A lone tyrosine sits among the leucines and charged side chains of this binding site, offering both a flat ring to lean on and a hydroxyl for hydrogen bonding. It belongs to a DsbA family protein from Streptomyces, the target here for a 76-residue minibinder.

The target sequence: MSDSSPARVVLDVWCELQCTDCRAALTDLRALRERYGDRLEQRLRHFPLAKHKHAYAAAQAAEEAAEQGRGWEYAEALLVRAEDLAARGEPVLLEVARELGLDAEEFDTALIDGRHLLAVDADQAEGRAIGVTGTPTYVIGDERLDGGKSQAGLRERIQEIADRLLASAGDA

The starting binder: MSKKKRKKLSPKELFKAIEEDVKDIMDQFYADVEFILEDAKDDDDDVDPEDIIDRILQVAEIQAMKLKVRLEEYLQ

Backbone model:
């Protein structure tokens, strides 16, 4: 019998790193981390939007940051700077990497050789397959929650589902 | 160079997989370019032709790299 980790719940967040609605979601995501700690794993799932020029580059950069151990920290830093990213593009990606103490030269190499591109594409394809049409979109348990225009009530709904799932996992 | 063996596709499965990959990539490329051009029409007072061309070239590079990586996986 495999018993590898404490019981935990996964929250998938389909996100696009130029998206200001995803930036608006950060308040809720941080509150959820504080509330649940390790019991709720937040996964960044990429959903680059065609209307944003730097969406694919930003997603690939976030995957490189994740490989270096700082994926969410990097993604959040980009979201805070979404307008700067939109205006200046790839220089912002490297600036954020340096600010976080990451290997910025490896970021440039990763973007040039496209090493993360298929992972980004796979996230986007999976998102489309489960009905994601915009960002942010949350998936927890069997529910998909659309946060694209408003975050109102979504944190409470996520908490409700997480609490139910954690209670069930605790019985196992 | 170390190459790992991967699941072997039958010829029919390989043809189907390549056809689907190419179709998906071309459909996405067309949709992205269409969106870029429609977005530019909405901003007609601030249109920068170099920016539009640069956005299209970036999309083309992304789609070409996707195709390259996917096709190379079939050679492994």
């Amino acid at each position: 019998m495999s018993d590898s980790s404490p019981a935990r719940v996964v929250l998938d967040v389909w996100c696009e790193l130029q998206c200001t609605d995803c930036r608006a979601a950060l308040t809720d995501l941080r509150a959820l981390r504080e509330r649940y700690g390790d019991r709720l794993e937040q996964r960044l799932r990429h959903f680059p939007l065609a209307k944003h020029k730097h969406a694919y580059a930003a997603a690939q950069a976030a995957e490189e940051a994740a490989e270096q151990g700082r994926g969410w920290e990097y993604a959040e830093a980009l979201l805070v700077r979404a307008e700067d990213l939109a205006a200046r593009g790839e220089p912002v990606l490297l600036e954020v990497a340096r600010e976080l103490g990451l290997d910025a030269e490896e970021f440039d190499t990763a973007l040039i050789d496209g090493r993360h591109l298929l992972a980004v594409d796979a996230d986007q394809a999976e998102g489309r397959a489960i009905g994601v049409t915009g960002t942010p979109t949350y998936v927890i348990g069997d529910e998909r929650l659309d946060g694209g225009k408003s975050q109102a009530g979504l944190r409470e709904r996520i908490q409700e589902i997480a609490d139910r799932l954690l209670a069930s996992a605790g019985d196992a | 160079m170390s190459k790992k063996k991967r699941k072997k596709l039958s010829p029919k499965e390989l043809f189907k997989a390549i056809e689907e990959d190419v179709k998906d990539i071309m459909d996405q490329f067309y949709a992205d370019v269409e969106f870029i051009l429609e977005d530019a029409k909405d901003d007609d007072d601030d249109v920068d032709p170099e920016d539009i061309i640069d956005r299209i070239l970036q999309v083309a590079e992304i789609q070409a790299m996707k195709l390259k990586v996917r096709l190379e996986e079939y050679l492994q």

Every structure and outcome below was computed, so "help" and "hurt" describe predictions and not measured affinities.

That tyrosine, Y56, lies in a target helix, as do L117, L118, D121, Q124 and R128. Loops supply the stretch from L49 to K53, along with G114. The starting binder could not be placed on the target with any confidence. Each new design was made from the best one so far, the working design, and compared with it.

The first design, I62S/R70M, was expected to hurt. Both swaps lay in the binder's second helix, one trading a branched hydrocarbon for a small hydroxyl and the other removing a positive charge. With no reliable pose before or after, contacts could not explain the decline, and the starting sequence stayed.

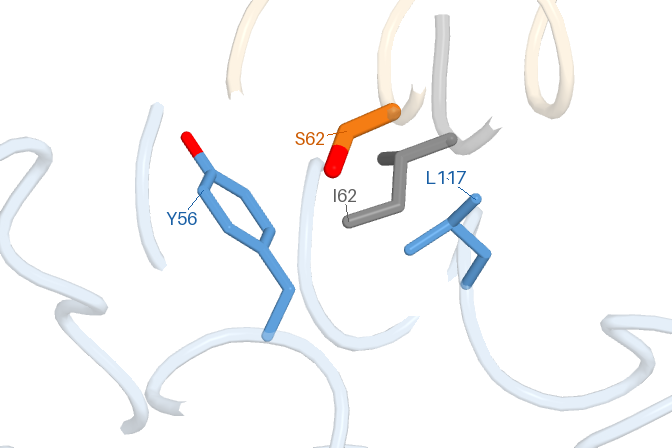
The binder's I62S swap near target Y56 and L117, with the old side chain in gray, the new one in orange and target residues in blue. In every panel, a dashed line is a polar contact in that particular model; the text counts only contacts that most of the models share.

F35L/D51V was expected to make little difference. It replaced an aromatic ring in the first helix and an acid in the second with aliphatic side chains. Neither L35 nor V51 found a steady partner on the target, and the pair was dropped.

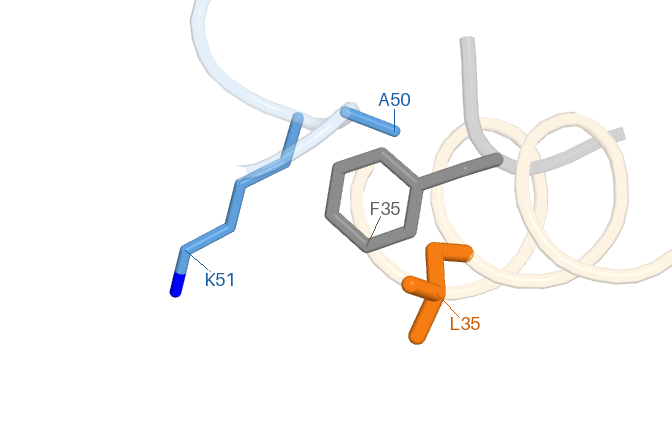
The binder's F35L swap beside target A50 and K51.

R55H, in the second helix, was expected to help. Where the arginine version had no dependable pose, H55 hydrogen-bonded to the backbone of target A50 and rested against K51 and K53. A loop bearing these lysines is probably a poor neighbor for a long, positive arginine, whereas histidine is compact, mostly neutral and still able to hydrogen-bond. This became the working design.

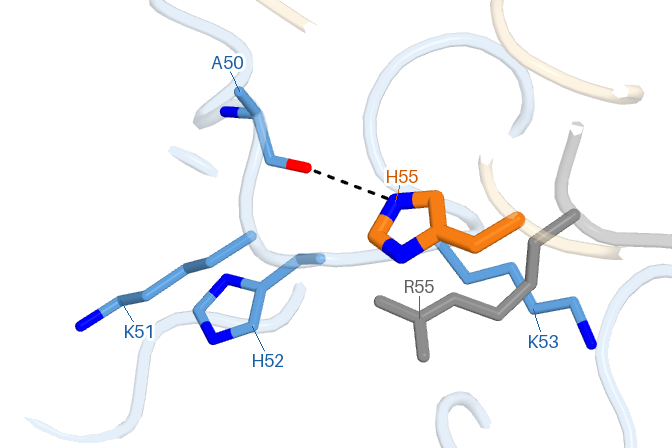
The binder's R55H swap with target A50, K51, H52 and K53.

Next door, D54L was expected to hurt. The binder's D54 had lain against target K53 and formed a salt bridge with it, while leucine made no lasting contact. A greasy side chain presumably had little to offer the lysine's charged tip, and the aspartate stayed.

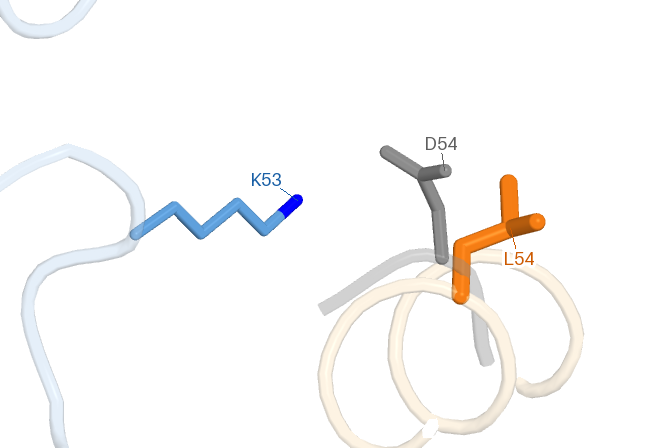
The binder's D54L swap near target K53.

With E73P, near the end of the second helix, the change was expected to hurt. E73 had only grazed target L118, yet the proline version lost its reliable pose altogether. Proline lacks the backbone hydrogen that a helix uses to hold itself together, so the damage may have been to the binder's shape. It was discarded.

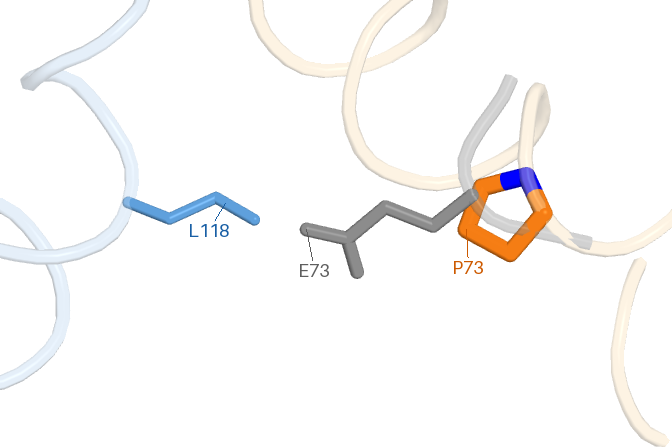
The binder's E73P swap near target L118.

Q58E was expected to leave things about level. In the second helix, glutamate lay against target K53 just as glutamine had, while binder D54 lost its salt bridge to that lysine. Extra negative charge brought no net gain here, and that bridge was apparently not essential in itself. Q58 was retained.

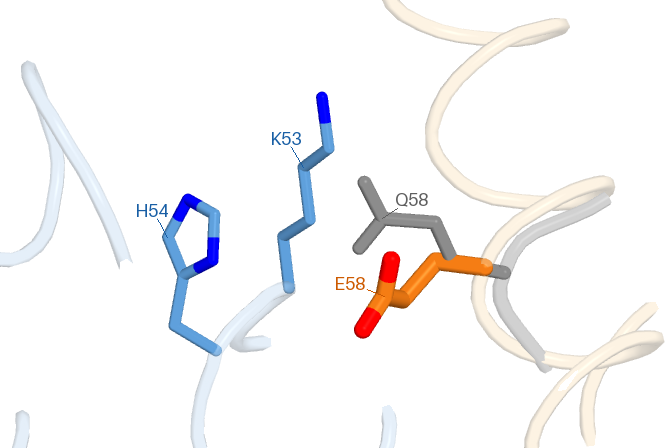
The binder's Q58E swap with target K53 and H54.

Farther along the same helix, V69L was expected to help. Valine had touched only target L118, but the longer leucine reached both L117 and L118. The binder's M65 lost contact with target G114, a cost probably outweighed by fuller coverage of the leucine pair. Leucine also tends to suit a helix better than valine does. The swap joined R55H in the working design.

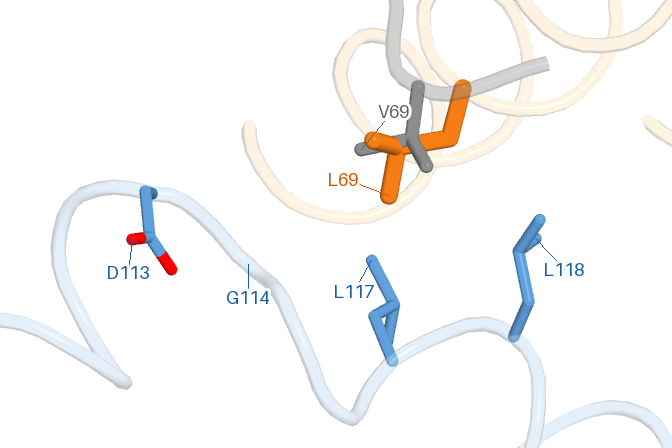
The binder's V69L swap with target D113, G114, L117 and L118.

F35M/V59M put a methionine in each helix and was expected to help. M35 kept the phenylalanine's contacts with target A50 and K51, while M59 reached A50 and Y56 from a position where valine had no steady partner. Elsewhere, binder D39 settled against target K51 and binder R70 left L118. The long, flexible M59 plausibly filled space between the loop and the tyrosine, although the swaps were not tested separately. Both were carried forward.

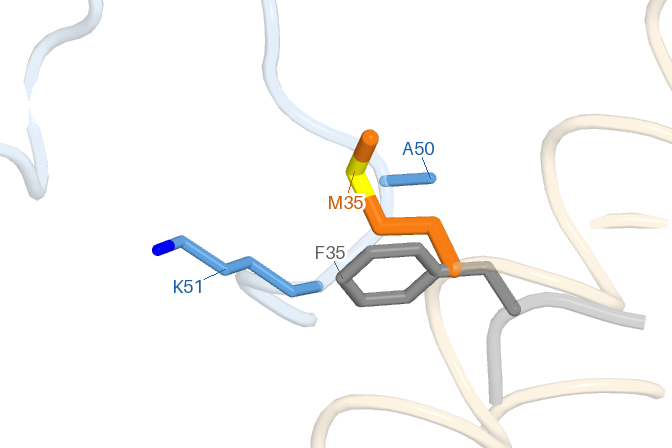
The binder's F35M swap with target A50 and K51.

Reversing a charge in the first helix with K41E was expected to have little effect. Neither side chain engaged the target consistently, so the working design kept its lysine.

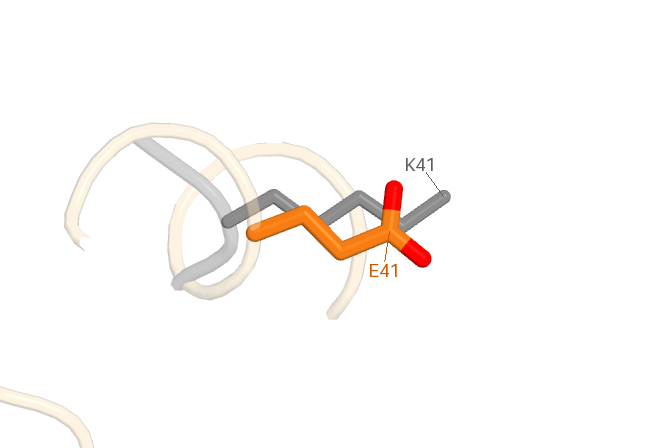
The binder's K41E swap, with no target residue close enough to be drawn.

The pair D39E/M65Y was expected to hurt. In the first helix, E39 still met target K51, and in the second, Y65 still met L117, as their predecessors had. The binder's D51 lost a salt bridge with target K53. A longer acid or a bulky, rigid ring may have disturbed the fit, but the contacts did not show which swap was responsible. Neither was kept.

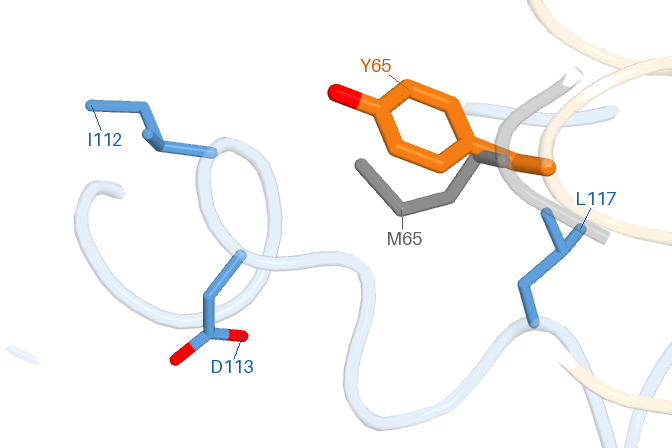
The binder's M65Y swap with target I112, D113 and L117.

Q63R/K66I, both in the second helix, was expected to help. Q63 had only brushed target Y56, whereas R63 hydrogen-bonded to it. K66 had lain against target Y56, L117 and D121, with a hydrogen bond to the tyrosine and a salt bridge to the aspartate. I66 gave up the tyrosine and the salt bridge but stayed against L117 and D121.

The effects spread across the interface. Binder Q28 gained a hydrogen bond and close contact with target R128, and M35 reached target L49. Meanwhile binder I62 left target L117, and the bridge from binder D51 to target K53 disappeared, so losing it did not always mean a setback. One reading is that arginine took over the bond to Y56 while isoleucine gave L117 a more hydrophobic neighbor, though neither swap could be credited alone. Both entered the working design.

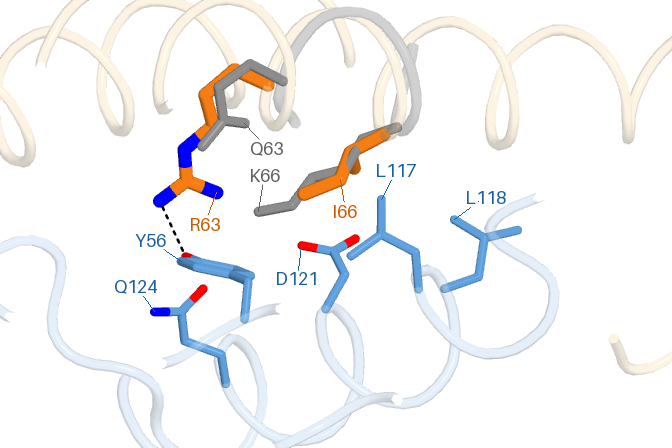
The binder's Q63R and K66I swaps with target Y56, L117, L118, D121 and Q124.

M65K, in the second helix, was expected to be roughly neutral. Like methionine, lysine lay against target L117, probably through its hydrocarbon stem, and it added a hydrogen bond to the backbone of target I112. The new bond brought no clear benefit, so M65 stayed.

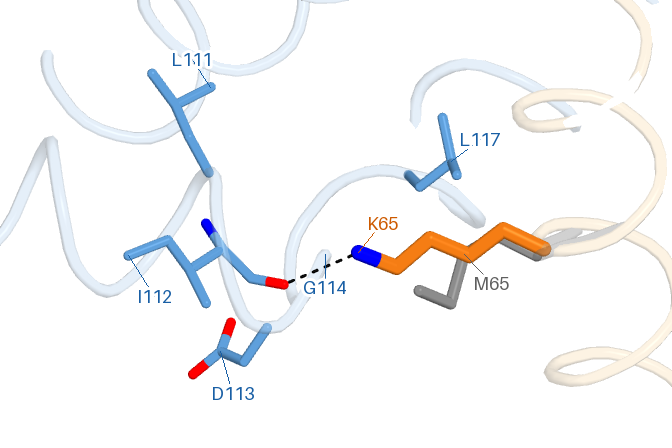
The binder's M65K swap with target L111, I112, D113, G114 and L117.

The combination L57V/M65K was expected to neither help nor hurt. Position 57, also in the second helix, had no steady target contact with either side chain. K65 repeated its contacts with target I112 and L117, and binder R70 came close to the similarly charged target R128. The working design was unchanged.

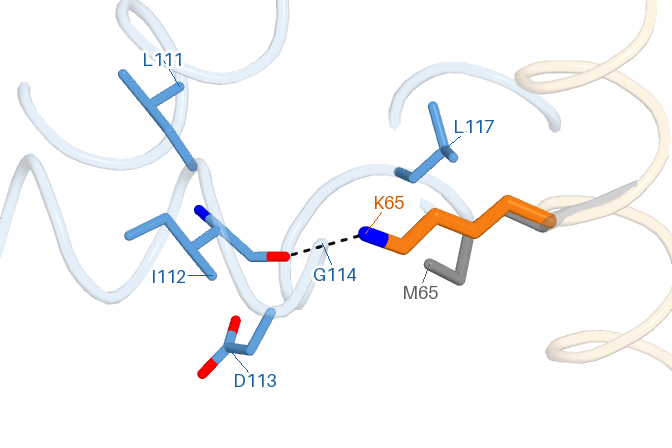
The binder's M65K swap, made alongside L57V, with target I112, L117 and their neighbors.

A repeat of K41E, now on the updated working design, was expected to change little. This first-helix position still had no regular partner on the target with either charge, and the swap was left out.

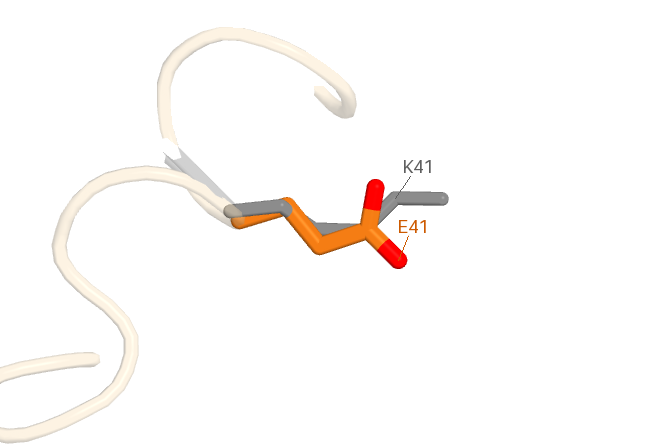
The binder's repeated K41E swap, with no target residue near enough to show.

For K23E/M65K, the expected result was about even. Position 23 in the first helix stayed clear of steady contact as either lysine or glutamate, while K65 again bonded to the target's I112 backbone and leaned on L117. This time it was binder R63 that approached the positive charge of target R128. Neither swap was adopted.

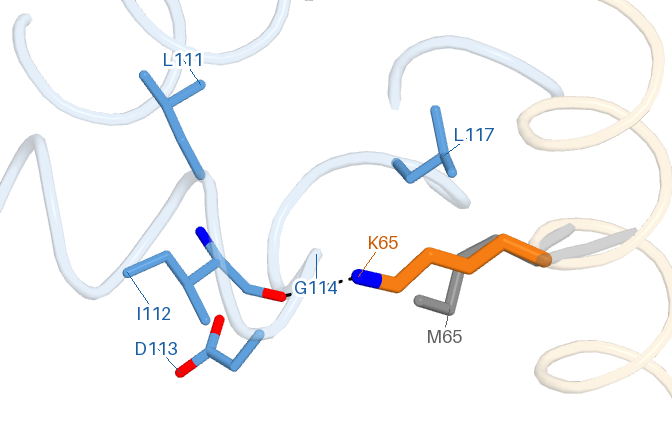
The binder's M65K swap, made alongside K23E, with target I112, L117 and their neighbors.

E19R, a charge reversal in the first helix, was expected to make no real difference. Neither glutamate nor arginine held on to the target, and E19 remained.

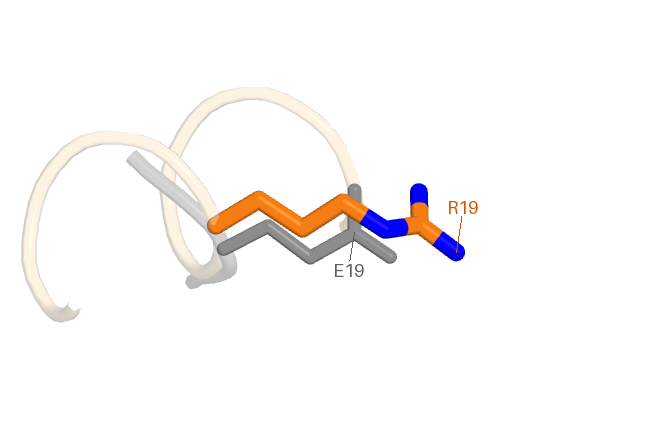
The binder's E19R swap, with no target residue close enough to be drawn.

The best design overall was the one reached with Q63R/K66I, carrying F35M/R55H/V59M/Q63R/K66I/V69L. It was predicted to be far better than the start, with a confidently modelled interface.

Its sequence: MSKKKRKKLSPKELFKAIEEDVKDIMDQFYADVEMILEDAKDDDDDVDPEDIIDHILQMAEIRAMILKLRLEEYLQ

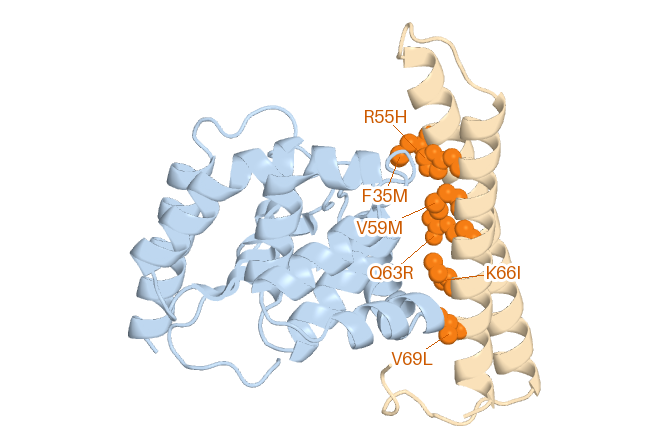
The whole final complex, with the target in pale blue, the binder in pale orange and the side chains that differ from the start as orange spheres.

The predictions favored a binder that covered both the target's lysine-bearing loop and its helical leucine pair. At the loop, they favored histidine over arginine at binder position 55, bonding to the backbone of A50, with Q58 bonding to the backbone of K53. The binder's D32, M35, I36 and D39 completed the cover over target L49 to K51. Around target Y56, the preferred arrangement was hydrophobic M59 and I62 with a long hydrogen-bond donor, R63.

Over target L117 and L118, the predictions favored aliphatic side chains at binder positions 66 and 69, a flexible methionine or lysine at 65, and E73 alongside. Complementary polar groups finished the interface, with binder R70 pairing with target D121, and binder D24 and Q28 engaging target R128.

The models argued against proline at binder position 73, leucine in place of the acid at 54, and the pairs I62S/R70M and D39E/M65Y. Charge reversals away from the interface gained nothing. The predicted gains came with side chains that reached the target's loop, tyrosine and leucines.